Engineer: The target is sporulation initiation phosphotransferase F: MKKAKLLIIDDEQELVTTLAERLNLRGYDANGVTSFSEAITFIKQIPDVIILDIGLQDTDGLEVLKRIKEINPSIQVIMLSGYGDNERINKSLQNGAFDYLIKPVDIEELVSKINSAKLKKEEME

The starting binder is a nanobody: QLQLVESGGGLVQAGGSMRLSCAASRNIDDYIMGWHRQAPGKQRELVAKIFGLSIIYADSVKGRFTISRDNTKNTVYLQMNSLKVEDTAVYYCAAEDLLTWDKYWGQGTQVTVSS

Where do they meet?

Analyst: All structures and binding effects here are computed predictions, not experimental findings. Numbering runs sequentially along each chain, without an antibody scheme. The site spans two helical stretches of the target, F36 to Q45 and E63 to I71, plus loop residues I46, N72 and P73. Target I40, I43 and I71 offer a hydrophobic patch, with charges nearby at K44, R67 and E70.

Engineer: The first round swaps binder I32, which rests against target I71 from CDR1. What does I32→L do to complex formation?

Analyst: Complex formation is predicted to be favoured, so this becomes the parent, the design that further swaps build on. Leucine lies against target E70 instead. Moving the side chain's branch point outward may give a better fit.

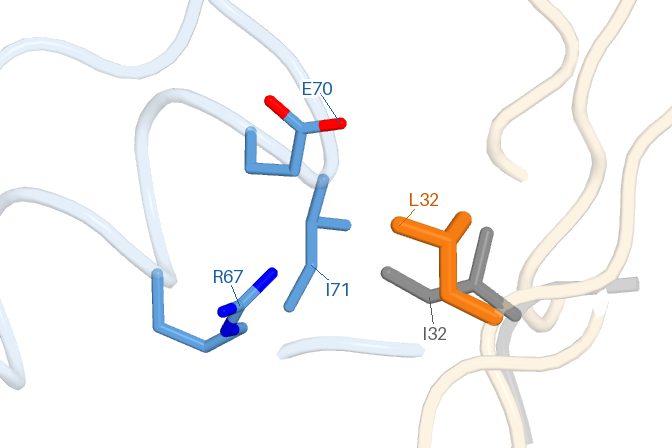
I32→L, with the old side chain gray, the new one orange, and target R67, E70 and I71 blue. Dashes in these pictures mark polar contacts in a single prediction; the text follows the consensus of the predictions, so the two can differ.

Engineer: G52 in CDR2 only grazes target K44. Does G52→E make the binder stickier?

Analyst: No, it is predicted to be far less sticky, and the parent stays. No reliable pose emerges. An acid near lysine looks attractive, but the loop may need glycine's small size or backbone freedom.

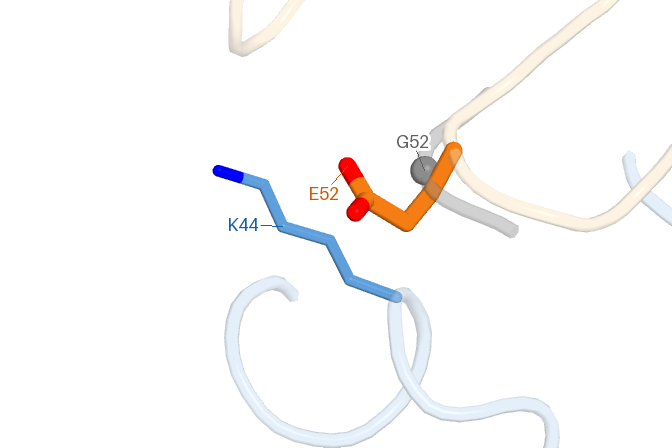
G52→E beside target K44.

Engineer: L99 in CDR3 contacts target S37 and I40. In your view, does L99→I improve binding?

Analyst: No, predicted binding stays roughly where it was, and leucine is kept. Isoleucine reaches the same residues, suggesting that either hydrophobic shape serves here.

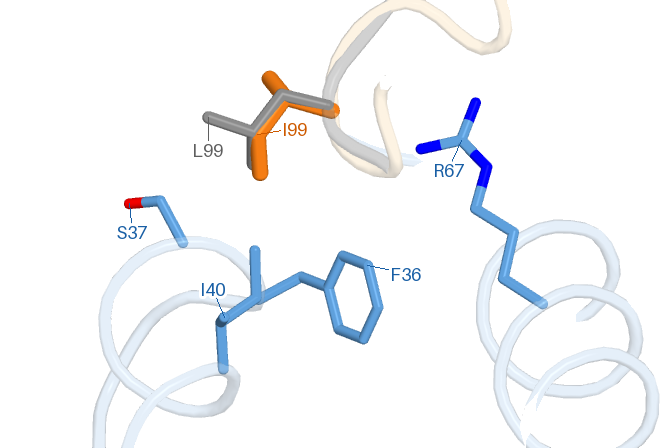
L99→I with target F36, S37, I40 and R67.

Engineer: Binder D30 forms a salt bridge with target K44, which binder D29 and G52 just brush. How would you classify D29→Q/D30→R/G52→W?

Analyst: Strongly affinity-reducing in the predictions, so it is dropped. Q29 and R30 hold no steady contact. W52 leans on target K44, but binder L53 loses its backbone hydrogen bond to that lysine, and binder F51 loses target I43. Charge reversal near lysine and crowding at 52 could both contribute, though their effects are not separated.

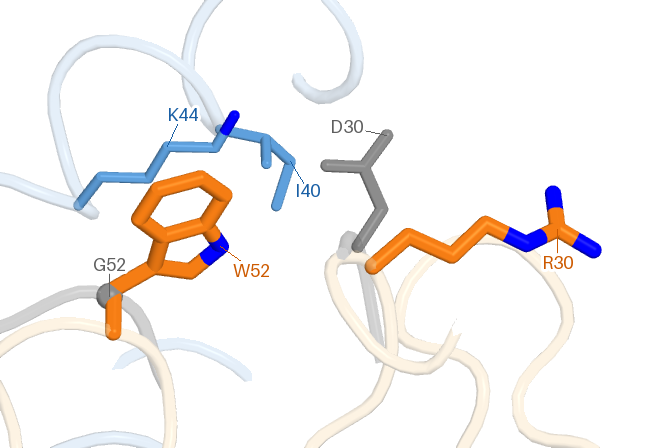
D30→R and G52→W with target I40 and K44.

Engineer: L98 in CDR3 touches target I71. What is the outlook for complex formation with L98→V?

Analyst: It is predicted to be favoured, and V98 joins the parent. Although smaller, valine touches both I40 and I71 on the target, so its shape may sit better on the hydrophobic patch than leucine's.

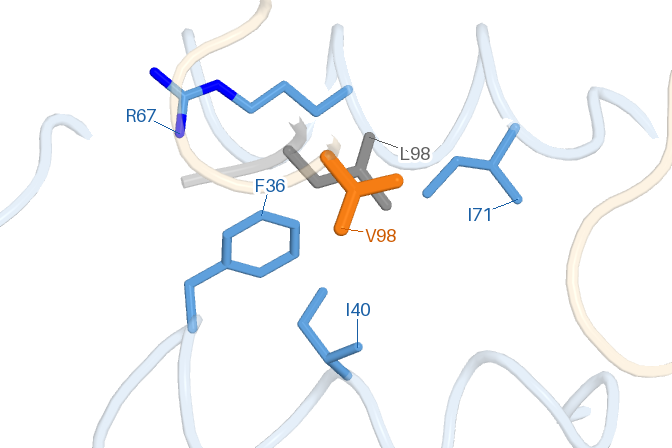
L98→V with target F36, I40, R67 and I71.

Engineer: F51 in CDR2 nestles among target I40, I43, K44 and I71. Is the binder stickier with F51→W?

Analyst: No, it is modelled as much less sticky, so F51 stays. Tryptophan keeps the same neighbours, while binder S54 loses target I46. The larger ring may displace the loop, but the contacts hardly explain so large a drop.

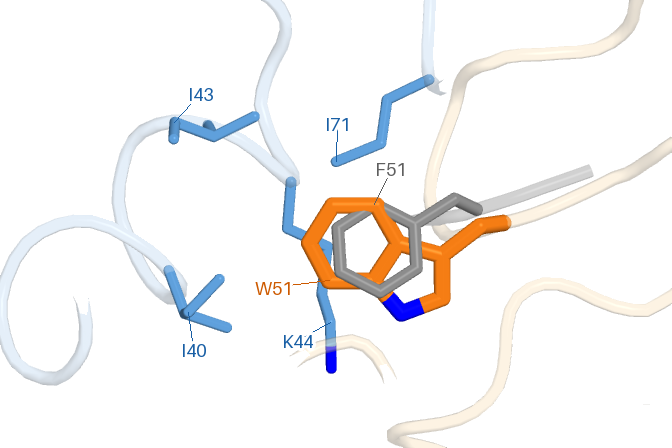
F51→W among target I40, I43, K44 and I71.

Engineer: Binder L32 touches target E70, and W101 in CDR3 lies against target R67. L53 in CDR2 contacts target Q45 and I46 and bonds backbone to backbone with K44. Does L32→F/L53→R/W101→F help binding?

Analyst: No, it makes predicted binding far worse, and the parent stands. There is no trustworthy pose to inspect. Extra bulk at 32 or a positive charge near target K44 might be responsible, but this round cannot single out a swap.

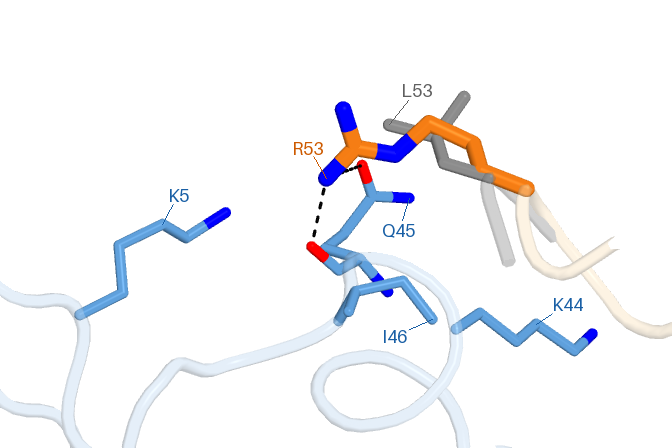
L53→R with target K5, K44, Q45 and I46.

Engineer: In CDR2, K49 makes a salt bridge with target E70 and bonds to its backbone, while I56 skims target I71, N72 and P73. Binder V98 touches target I40 and I71. Which class does K49→R/I56→Q/V98→Y fall into?

Analyst: Affinity-enhancing, by prediction, and all three swaps enter the parent. R49 keeps the salt bridge and rests against target E70, while Q56 hydrogen-bonds to the backbone of target E70 and I71. Y98 spreads over target F36, I40, I43 and I71 and bonds to the F36 backbone.

Nearby, binder D30 gains target I40 and binder L32 gains target I71. Binder S54 trades its bond to target I71 for packing and loses target I46, and binder L99 leaves target I40. Broader coverage of the patch and new backbone bonds plausibly help, but the credit belongs to the set.

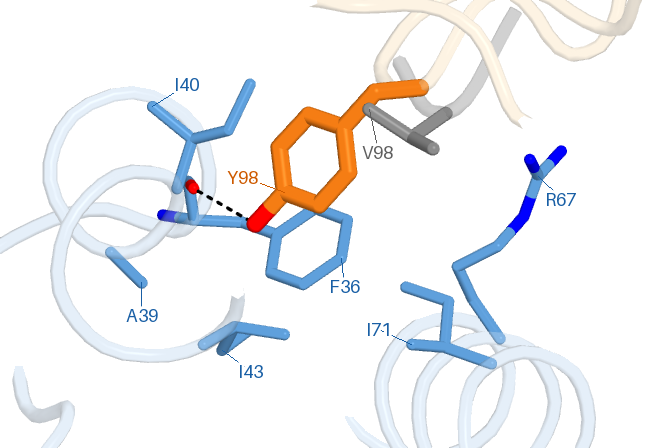
V98→Y with target F36, A39, I40, I43, R67 and I71.

Engineer: Y98→V alone removes that ring from the patch, along with its bond to target F36. How does complex formation respond?

Analyst: It is predicted to be disfavoured, so Y98 stays. Valine touches target I40 and makes a backbone hydrogen bond to target R67. Binder L99 regains target I40, but binder D30 and F51 lose it, and binder L32 loses target I71. This isolates a benefit from tyrosine, probably its wider reach and its hydrogen bond.

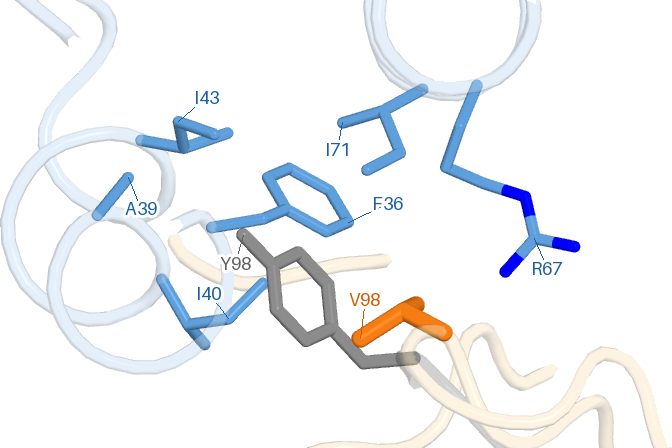
Y98→V with target F36, A39, I40, I43, R67 and I71.

Engineer: E96 in CDR3 forms a salt bridge with target R67 but sits near the like charge of target E70. Does E96→T make the binder stickier?

Analyst: No, it is expected to be far less sticky, and E96 remains. Threonine finds no lasting contact. Among other shifts, binder Q56 loses its bond to target E70 while binder W101 gains one, and binder D30 leaves target I40. In this parent, the salt bridge seems to outweigh the repulsion.

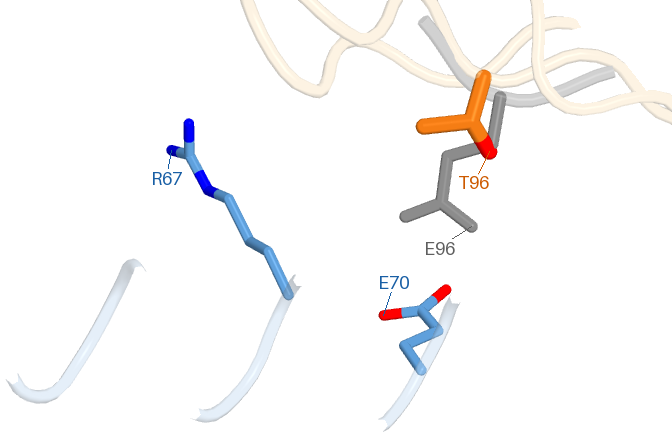
E96→T with target R67 and E70.

Engineer: Binder R49 pairs with target E70, binder E96 pairs with target R67, and binder Y98 covers the patch. Does R49→K/E96→T/Y98→V improve binding?

Analyst: No, computed binding stays about level, and the parent is unchanged. K49 bonds to the backbone of target E70, T96 has no steady partner, and V98 touches target I40. Binder F51, S54 and W101 pick up target I43, I46 and E70, respectively, while some other contacts go. Two of these swaps hurt alone, so their effects appear to depend on context. The contacts do not clearly explain the recovery.

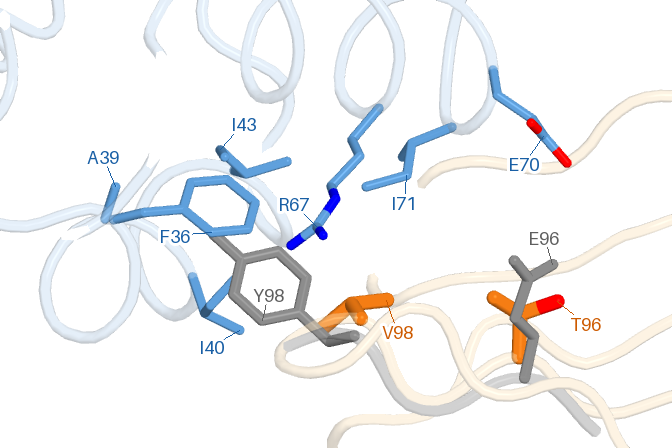
Y98→V and E96→T with target F36, I40, I43, R67, E70 and I71.

Engineer: Binder L53 lies along target K44 to I46, binder Q56 bonds to the backbone of target E70 and I71, and binder Y98 spans the patch. How do you classify L53→E/Q56→N/Y98→V?

Analyst: As sharply reducing predicted affinity, so it is set aside. E53 keeps the bond to target K44 and contact with I46, but loses Q45. N56 only skims the target, and V98 retains just target I40. Asparagine may be too short to reach the backbone, although the loss cannot be assigned to one swap.

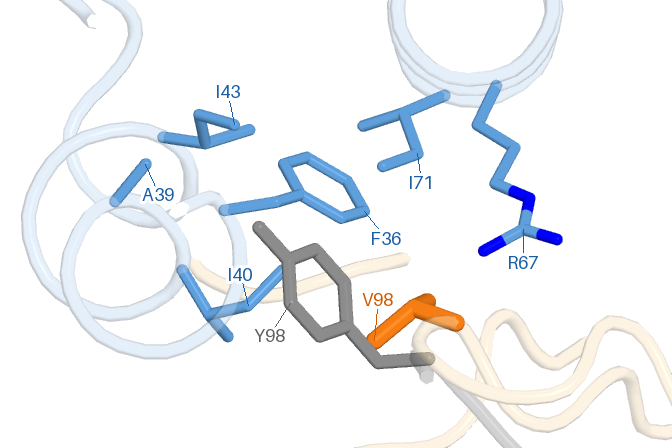
The Y98→V part of the variant, with target F36, A39, I40, I43, R67 and I71.

Engineer: Binder D29 and L53 make backbone hydrogen bonds to target K44, with L53 also touching target Q45 and I46. Binder F51 contacts target I40, K44 and I71. What does D29→R/F51→L/L53→I do to complex formation?

Analyst: It is predicted to be strongly disfavoured, and the parent holds. The pose is too uncertain to give contacts. Positive charge near lysine, loss of the aromatic ring and altered branching at 53 are all possible causes.

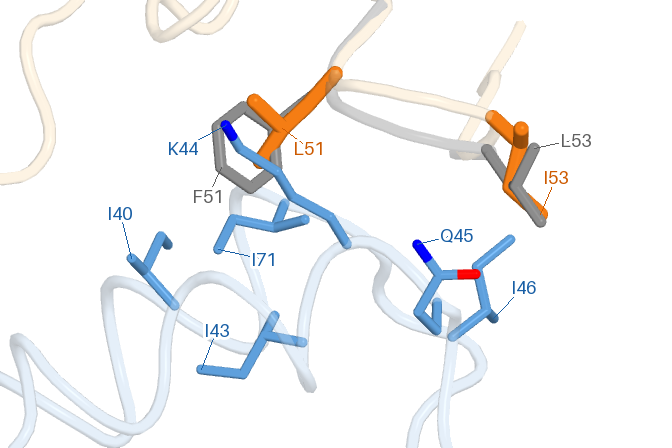
F51→L and L53→I with target I40, I43, K44, Q45, I46 and I71.

Engineer: Binder W101 rests on target R67. Does W101→F alone make it stickier?

Analyst: No, it is modelled as about equally sticky, so W101 is retained. Phenylalanine contacts target E63 and R67, and binder L32 also reaches R67. Either ring seems adequate against arginine, which points toward the other swaps as the trouble in L32→F/L53→R/W101→F.

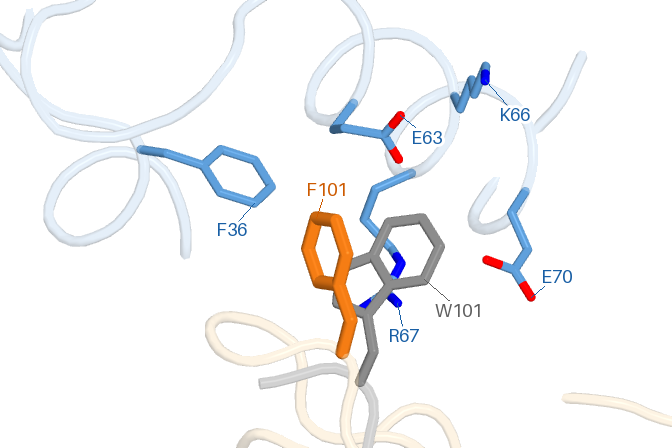
W101→F with target F36, E63, K66, R67 and E70.

Engineer: D30 in CDR1 touches target I40 and forms a salt bridge with target K44. Does the binder hold on better with D30→W?

Analyst: No, predicted binding is much worse, and D30 stays. No dependable pose results. Tryptophan cannot make the salt bridge, and its bulk may also be hard to accommodate.

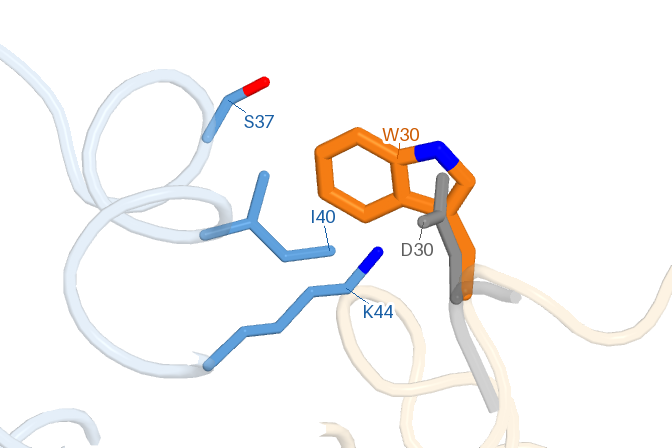
D30→W laid onto the parent's pose, with target S37, I40 and K44.

Engineer: Its CDR1 neighbour D29 makes a backbone hydrogen bond to target K44. Is D29→W affinity-enhancing, affinity-reducing or neutral?

Analyst: Strongly affinity-reducing, by prediction, and it is not kept. Again the pose is unresolved. A backbone bond need not depend on the side chain, so the cause may be added bulk or less negative charge near the lysine.

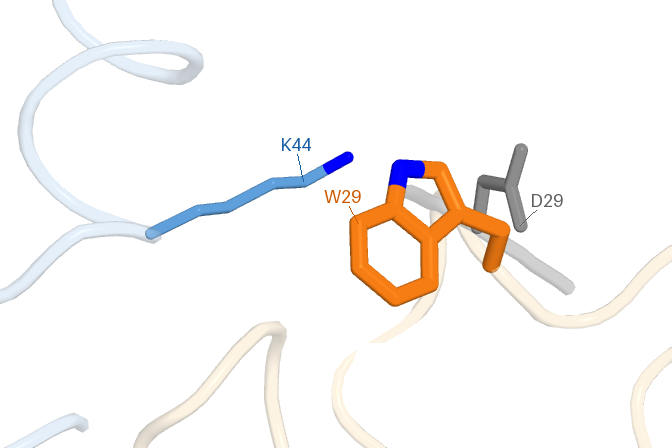
D29→W beside target K44.

Engineer: Which design ranks highest overall?

Analyst: The one carrying I32→L/K49→R/I56→Q/L98→Y, which is predicted to bind far better than the start and has a confidently modelled interface: QLQLVESGGGLVQAGGSMRLSCAASRNIDDYLMGWHRQAPGKQRELVARIFGLSIQYADSVKGRFTISRDNTKNTVYLQMNSLKVEDTAVYYCAAEDYLTWDKYWGQGTQVTVSS

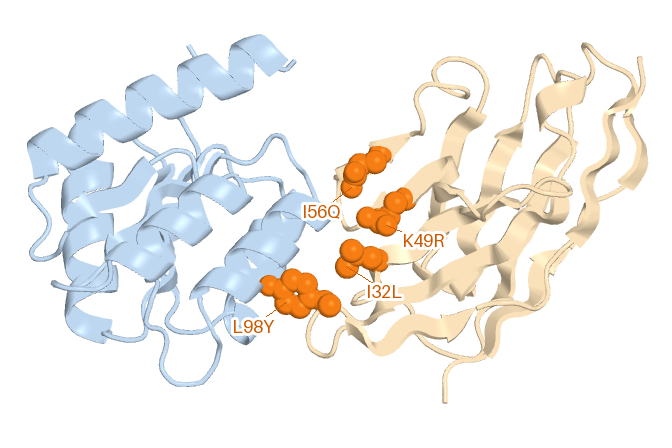
The whole final complex, with the target pale blue, the binder pale orange, and side chains that differ from the start as orange spheres.

Engineer: What does this target want from a binder?

Analyst: The predictions favour covering its hydrophobic patch with tyrosine at binder position 98, phenylalanine at 51 and leucine at 32. Around that core, they favour complementary charges: binder D30 against target K44, binder E96 against target R67, and a basic residue at 49 against target E70, although the need for E96 depends on context. Binder L53 and Q56 add hydrogen bonds to the target's backbone, but neither position is varied alone. Position 99 accepts leucine or isoleucine, and 101 accepts tryptophan or phenylalanine.

The predictions argue against tryptophan at binder positions 29, 30 or 51, and against replacing G52. More tentatively, since those swaps come only in combinations, they also discourage arginine near target K44.